Designing a nanobody against a phosphotransferase EIIB protein

An arginine on a strand of the target sits between the starting nanobody's hydrophobic and acidic side chains, touching both kinds. The target is an EIIB component of the phosphotransferase system from Actinomycetes. All structures here are predictions, and each binding outcome is computed from the modelled interface, with nothing measured.

The target sequence is: MSAKAESLIAAIGGRSNIGNVEACITRLRIEVSDPTKVDEEALREAGAFGVVLQGPVVQVVVGPEADALSAAMSKLLA

The starting nanobody is: QVQLVESGGGLVQAGGSLRLSCAASGSISSNNIMGWYRQAPGKQRELVAAILSGGSTFYADSVKGRFTISRDNAKNTVYLQMNSLKPGDTAVYYCNLELFTGYNDYAYWGQGTQVTVSS

Folding the sequences together gives this model.
């Protein structure tokens, strides 16, 4: 869980690029400062099934562990 | 608003097959996920399979190789082909739709369809 959360944070451009992380069922909804720092291949390597960029928002499909991953990421970003 | 209608459940002997269907009515954003969850009595609801609008799929380990999820975007319909069914697959199967636009996210659930696998 923590290693996966760390990999996701790094793939999104690190702590400085992340404003907010929320979970919705199978997705992580992540607000980012600079969408160009988001590395889609790294996200897939970290376990994402899909990645959708929607302006300043990155939707990362992670499956049923989305709530746990969101909590782990929020803890690391604190 | 979106309504989900499931069909295809029933009673089948172990080793048999069933095909579940779920039709979504209403306005559906281009970015969406359709999926199947199941819940057995006294258990938590678990994700069985999901398919993104772009075609990427996910399967729970317990169903890999036996279940196939597919979608028909023209009909806004998701299917779950369930082969080699086992008594442990007995559950209520729920259709799920996640819609996301970047600003608004919505989730919809069907009423569920019973699947019973007898030994």
């Amino acid at each position: 869980m923590s290693a996966k959360a760390e990999s996701l944070i790094a793939a999104i451009g690190g702590r400085s690029n992340i404003g907010n992380v929320e979970a919705c069922i199978t997705r992580l909804r992540i607000e980012v400062s600079d969408p160009t720092k988001v590395d889609e291949e790294a996200l897939r390597e970290a376990g994402a099934f899909g990645v959708v960029l929607q302006g300043p928002v990155v939707q990362v499909v992670v499956g049923p562990e989305a709530d746990a991953l969101s909590a782990a990421m929020s803890k690391l970003l604190a | 608003q979106v309504q989900l209608v499931e069909s295809g459940g029933g009673l089948v002997q172990a080793g048999g097959s069933l095909r579940l269907s779920c039709a979504a009515s209403g306005s559906i954003s281009s970015n969406n996920i359709m999926g199947w969850y199941r819940q057995a009595p006294g258990k938590q609801r678990e994700l069985v399979a999901a398919i993104l609008s772009g075609g990427s799929t996910f399967y729970a380990d317990s169903v890999k190789g036996r279940f196939t999820i597919s979608r028909d975007n023209a009909k806004n319909t998701v299917y779950l082909q369930m082969n080699s069914l086992k008594p442990g697959d007995t559950a209520v199967y729920y259709c799920n739709l996640e819609l996301f636009t970047g600003y608004n996210d919505y989730a919809y659930w069907g009423q569920g369809t019973q699947v019973t696998v007898s030994s």

Numbering runs sequentially along each chain, without an antibody numbering scheme. That arginine is the target's R27. Nearby are the target's R29, the polar Q54 and Q59, and the largely nonpolar I25, F49, V52, V61 and P64. Every replacement is made in the binder, on the best design so far, and each variant is compared with that design.

1. What does F100Q+D105W do in CDR3? The binder's F100 rests against the target's R27, V52 and Q59, with a backbone hydrogen bond to Q54, while D105 forms salt bridges with target R27 and R29. The pair is predicted to be severely damaging, and no reliable complex emerges. Losing a buried ring or a negative charge could each explain this, and the variant cannot separate them.

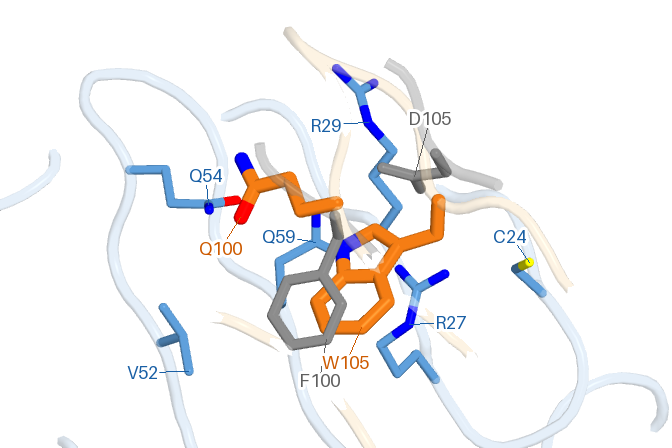
F100Q+D105W is laid onto the earlier design's pose near target R27, R29, V52 and Q59, with old side chains gray, new ones orange and target residues blue. Only one of the repeated predictions is pictured each time, with dashes for its possible hydrogen bonds; the text goes by what most predictions agree on, which may be fewer bonds.

2. How does N31D fare in CDR1? The original asparagine only grazes the target's V52 and Q54. The variant is predicted to bind more tightly and becomes the best design so far. D31 settles against V52 and hydrogen-bonds to Q54. Aspartate has nearly the shape of asparagine, but its charged carboxylate probably makes a stronger acceptor for the glutamine's amide.

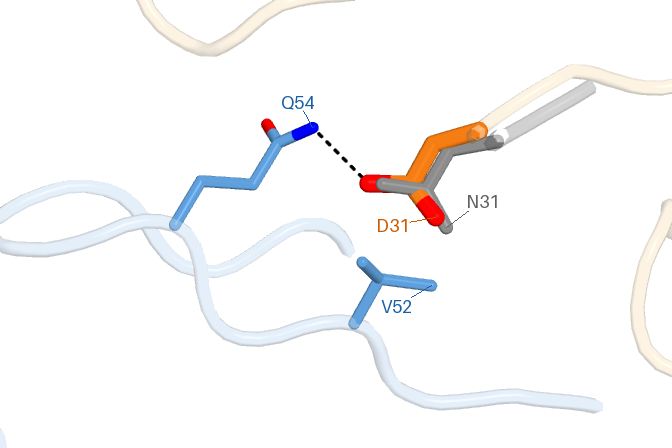
N31D is shown with target V52 and Q54.

3. Does the isomer swap I33L matter? I33, in CDR1, lies against the target's R27 and V61. The variant is a poorer predicted binder and is set aside. L33 keeps V61 but loses R27. Although the binder's E98 and D105 gain packing with R27, its F58 leaves target P64 and its G102 loses a backbone bond to target Q54. Moving the side chain's branch point seems enough to shift the wider fit.

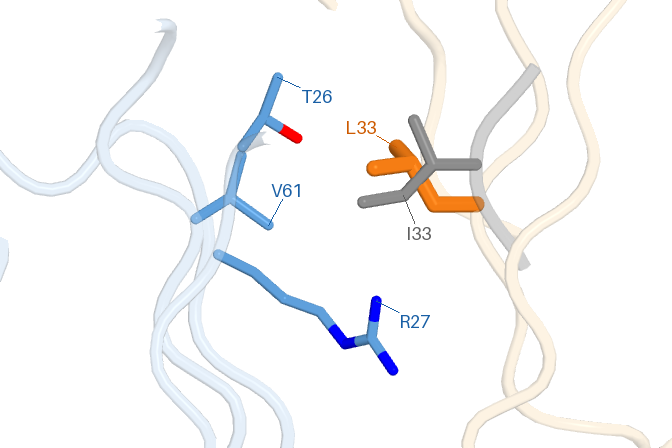
I33L is shown with target T26, R27 and V61.

4. What follows from L52G+F100N? L52, in CDR2, touches the target's V61, and F100 sits among target R27, V52 and Q59. The combination is computed to be strongly unfavorable, leaving the nanobody without a dependable placement. Both replacements remove hydrophobic bulk from the interface, a plausible cause, though neither can be blamed alone.

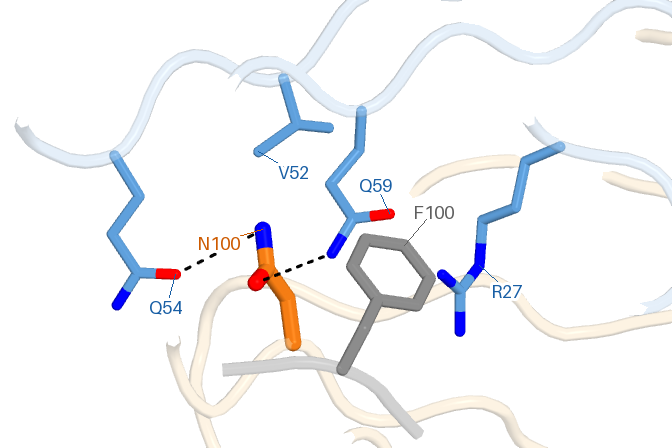
F100N is shown with target R27, V52, Q54 and Q59.

5. What is the effect of A107P? This CDR3 alanine makes only glancing contact with the target's I25. The variant is predicted to bind far more weakly, and its position on the target is uncertain. So light a contact hardly explains that. Proline restricts the backbone and removes an amide hydrogen, so it may distort the loop.

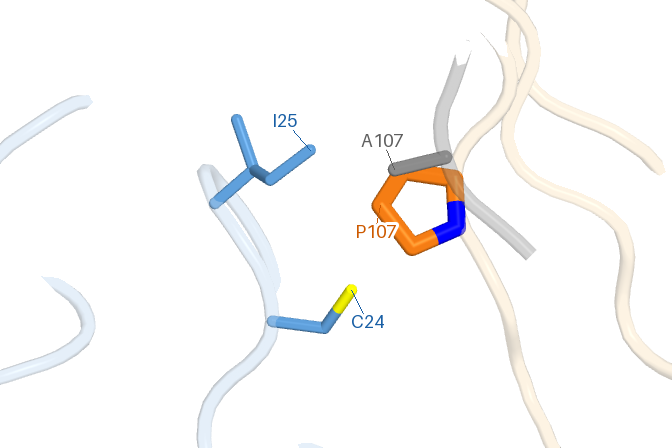
A107P is shown with target C24 and I25.

6. How does the design respond to S56A? S56, in CDR2, just brushes the target's F49. The replacement is predicted to be highly damaging, with no convincing bound arrangement. The slight contact does not account for the result. Since only a hydroxyl is removed, that group may help position the loop.

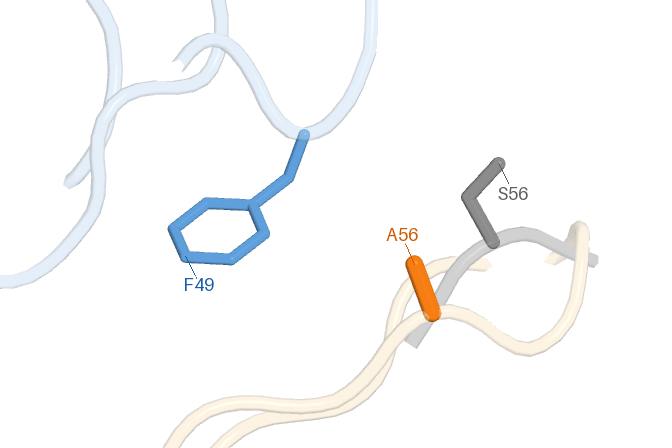
S56A is shown with target F49.

7. What happens with L52Y+Y103R? L52 meets the target's V61, while Y103 in CDR3 skims target R29 and P56. This is a much poorer predicted binder that finds no trustworthy pose. Tyrosine may be too bulky beside V61, or the new arginine may be repelled by R29; either could be responsible.

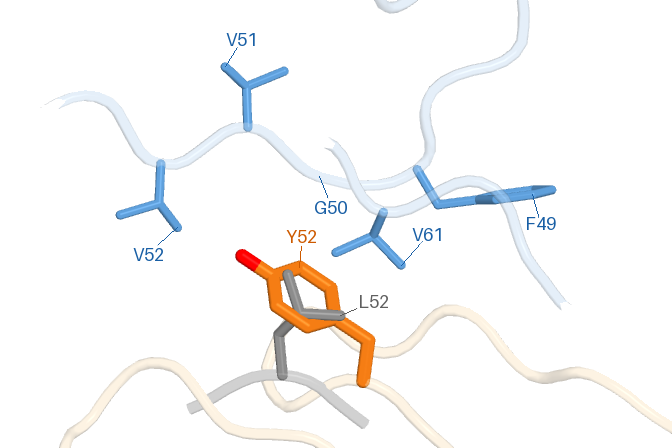
L52Y is shown with target F49, G50, V52 and V61.

8. What comes of G102R+N104R in CDR3? G102 hydrogen-bonds through its backbone to the target's R29 and Q54, and N104 has no lasting contact. The pair is computed to be favorable, and both replacements are carried forward. R102 keeps the backbone bonds and adds packing against target Q54, P56 and V57, whereas R104 merely grazes R29. The binder's T101 also gains a backbone bond to R29, and D105 a salt bridge with it. The long side chain at 102 plausibly covers surface that glycine leaves bare, but the credit belongs to the pair.

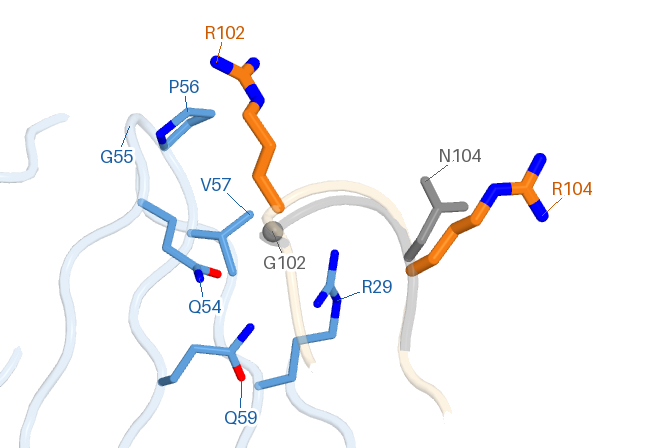
G102R+N104R is shown with target R29, Q54, P56 and V57.

9. Where does L52I+F58W lead in CDR2? At this stage L52 contacts the target's G50 and V61, and F58 lies against target F49 and P64. The variant is a better predicted binder and takes over as the best design so far. I52 touches F49 and V61, and W58 keeps F49 and P64, although the binder's T101 loses its backbone bond to target R29. Together, the reshaped aliphatic side chain and broader ring probably fit this nonpolar patch more closely.

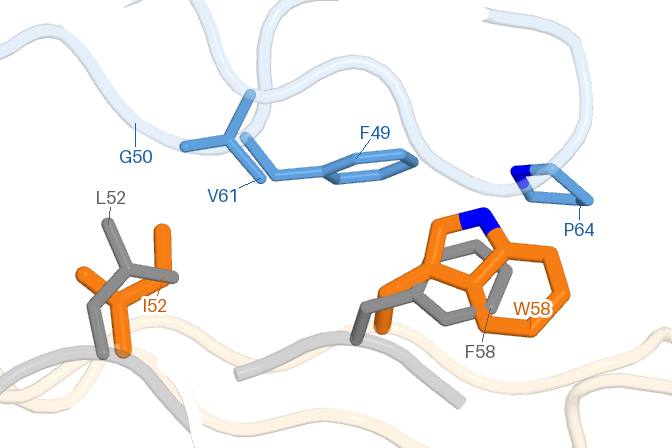
L52I+F58W is shown with target F49, G50, V61 and P64.

10. What does F100L do by itself? The phenylalanine spans the target's R27, V52 and Q59, and its backbone bonds to Q54. The variant is predicted to bind more weakly. L100 retains R27 and the backbone bond but no longer reaches V52 or Q59. Despite some new contacts elsewhere, the binder's D31 loses its bond to Q54, I33 loses R27, and D105 comes near the like-charged target E22. Hydrophobicity alone appears insufficient here without the ring's breadth.

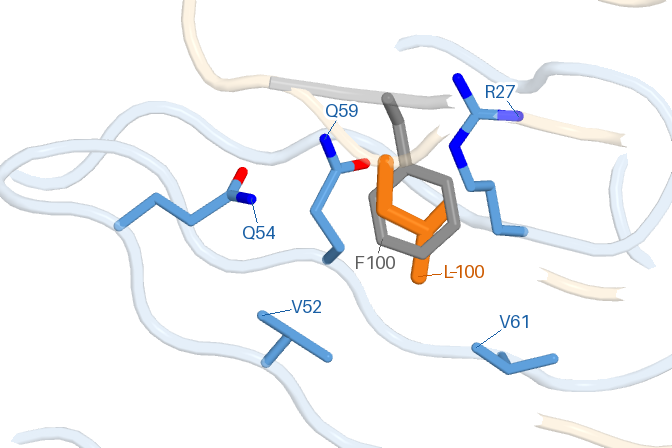
F100L is shown with target R27, V52, Q54 and Q59.

11. How does T101H turn out? T101, in CDR3, makes a backbone hydrogen bond to the target's Q59. The replacement is computed to be very unfavorable. H101 keeps that bond, but the binder's D31 loses its bond to target Q54, and I33 loses target R27. R102 trades its own backbone bond to Q54 for one to that residue's backbone, and S56 gains packing with target F49. The larger histidine may unsettle the loop and its neighbors.

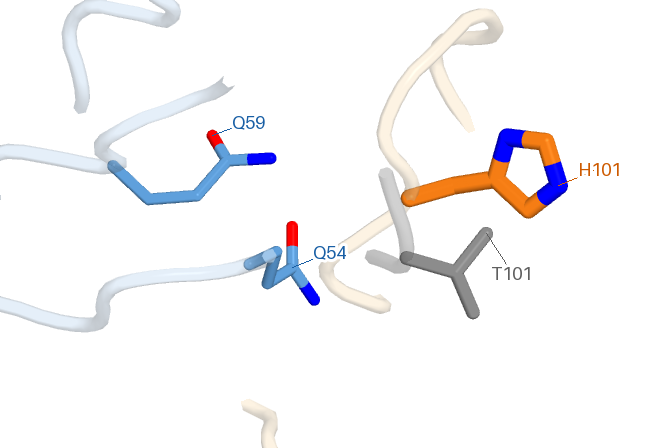
T101H is shown with target Q54 and Q59.

12. What difference does R102Y make? R102 lies along the target's Q54, P56 and V57, with backbone bonds to R29 and Q54. The variant is a poorer predicted binder. Y102 makes all the same contacts, so these do not explain the decline. Arginine's flexibility or charge may suit this spot better than a rigid ring.

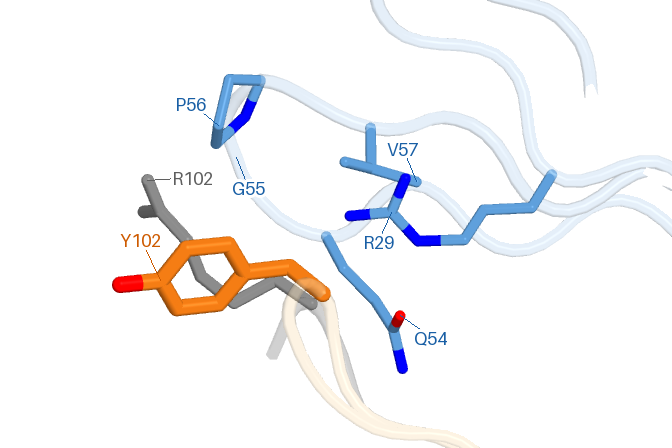
R102Y is shown with target R29, Q54, P56 and V57.

13. What results from W58I+F100Y? W58 covers the target's F49 and P64, and F100 contacts target R27, V52, Q54 and Q59. The pair is computed to be unfavorable. I58 loses P64 and Y100 loses V52, although the binder's T101 regains its backbone bond to target R29. Isoleucine may be too short, and tyrosine's hydroxyl may displace the ring, but their shares are unknown.

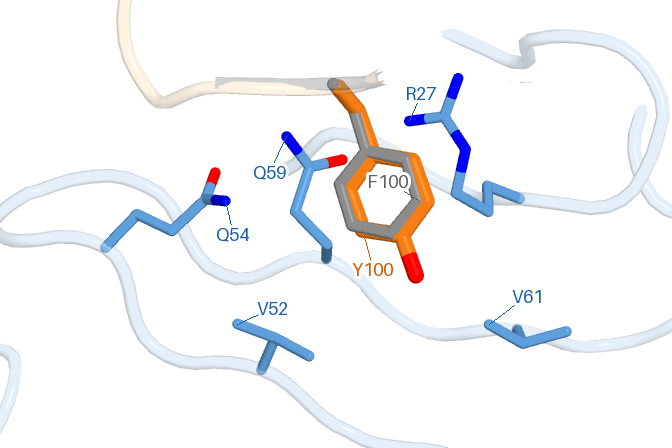
F100Y is shown with target R27, V52, Q54 and Q59.

14. What about W58F, which restores the starting residue while keeping I52? The tryptophan touches the target's F49 and P64. The variant is predicted to bind more weakly. F58 contacts F49, V61 and G63 but misses P64, and the backbone bond of the binder's T101 moves from target Q59 to R29. This isolates a contribution from tryptophan alongside I52, probably because its larger ring spans F49 and P64 more effectively.

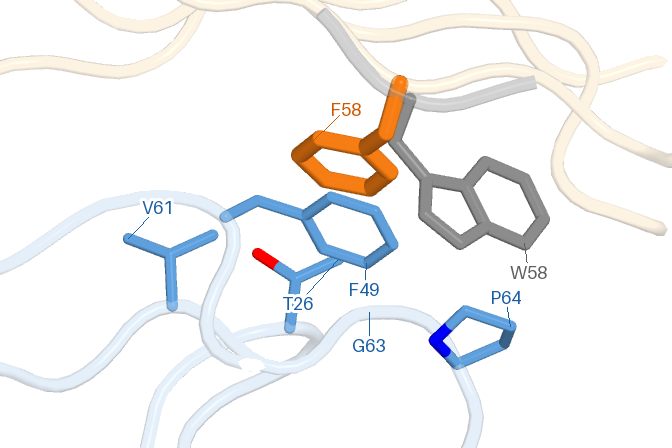
W58F is shown with target F49, V61, G63 and P64.

15. How does E98Y+R102S affect CDR3? E98 leans on the target's I25, hydrogen-bonds to T26 and forms a salt bridge with R27. R102 lies over target Q54, P56 and V57 and bonds through its backbone to R29 and Q54. The pair is predicted to be severely damaging, and the complex cannot be modelled with confidence. Losing the carboxylate is a likely cause, but shortening residue 102 could also contribute.

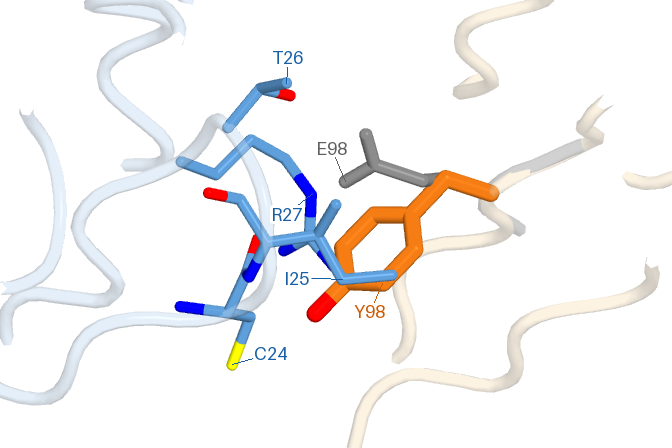
E98Y is laid onto the earlier design's pose near target I25, T26 and R27.

16. What does A107G change? The alanine is still only lightly in touch with the target's I25. The replacement is predicted to be tolerated, with about the same outcome, and is not carried forward. G107 also grazes I25, and the binder's E98 adds packing with target T26. The methyl group seems dispensable, which fits the idea that proline's problem is its ring and constrained backbone.

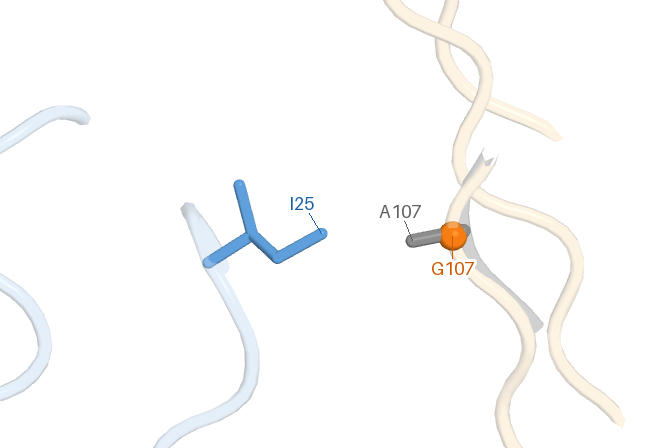
A107G is shown with target I25.

17. What is the outcome of I52Q+E98M? I52 nestles against the target's F49 and V61, while E98 engages target I25, T26 and R27. The variant is predicted to bind much more weakly and yields no credible docking arrangement. It puts a polar amide on a nonpolar patch and removes the charge facing R27. Either mismatch could be responsible.

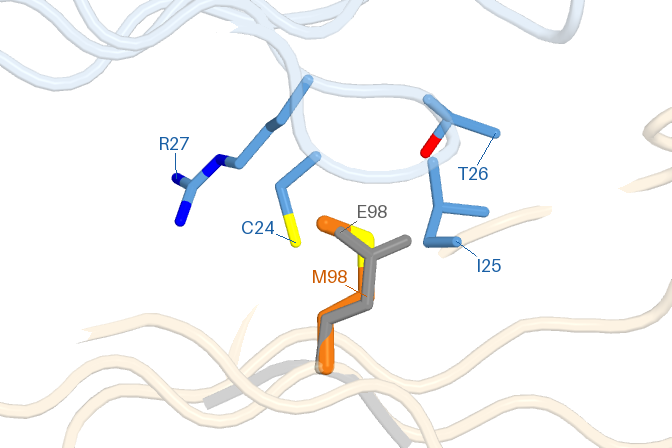
E98M is shown with target I25, T26 and R27.

18. How does S56Y perform? In the best design so far, S56 hydrogen-bonds to the backbone of the target's F49. The replacement is computed to be unfavorable. Y56 instead lies against target R44 and hydrogen-bonds to it, while the binder's T101 regains its backbone bond to target R29. Taken with S56A, this suggests the position suits a hydroxyl on a short side chain, which neither alanine nor tyrosine supplies.

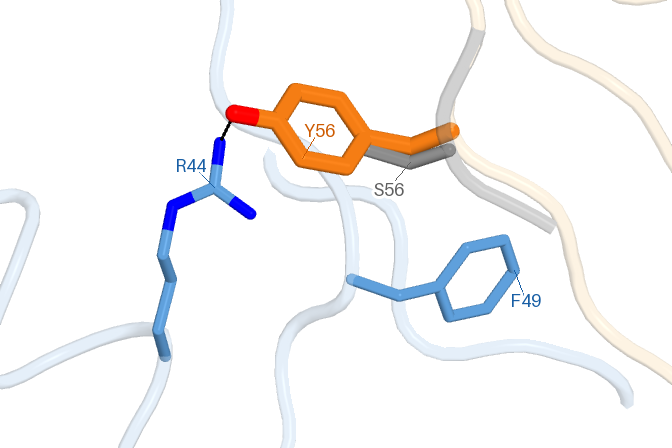
S56Y is shown with target R44 and F49.

The best design overall comes from variant 9 and carries N31D+L52I+F58W+G102R+N104R. It is a far better predicted binder than the starting nanobody, although its modelled interface is only moderately confident.

Its sequence is: QVQLVESGGGLVQAGGSLRLSCAASGSISSDNIMGWYRQAPGKQRELVAAIISGGSTWYADSVKGRFTISRDNAKNTVYLQMNSLKPGDTAVYYCNLELFTRYRDYAYWGQGTQVTVSS

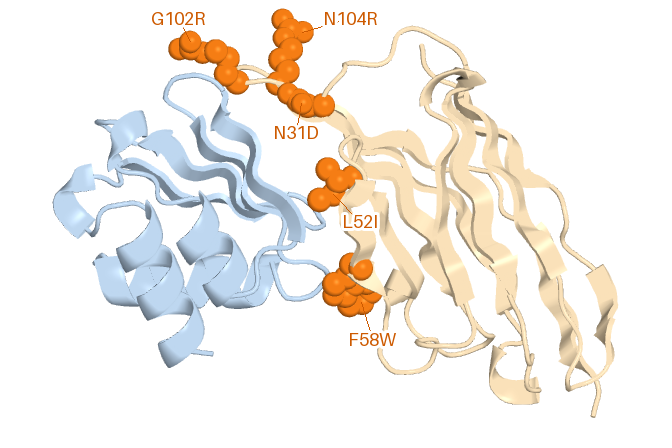
The whole final complex is shown with the target pale blue, the binder pale orange and the side chains that differ from the start as orange spheres.

The predictions favor a binder that meets the target's R27 and R29 with acidic side chains, here E98 and D105, though these are only ever replaced alongside other residues. They also favor surrounding R27 with shaped hydrophobic residues: isoleucine at binder position 33 and phenylalanine at 100, where leucine serves less well in both cases. Around target Q54, the preferred set is an aspartate at 31, a compact threonine at 101 and an arginine at 102, carried with R104.

On the target's F49, V61 and P64 patch, the predictions favor an aliphatic residue at binder position 52 and tryptophan at 58, with framework L47 also against P64 and serine at 56 bonding to the F49 backbone. They argue against shrinking the rings at 58 and 100, removing the acids, and placing histidine at 101, tyrosine at 102, alanine or tyrosine at 56, or proline at 107.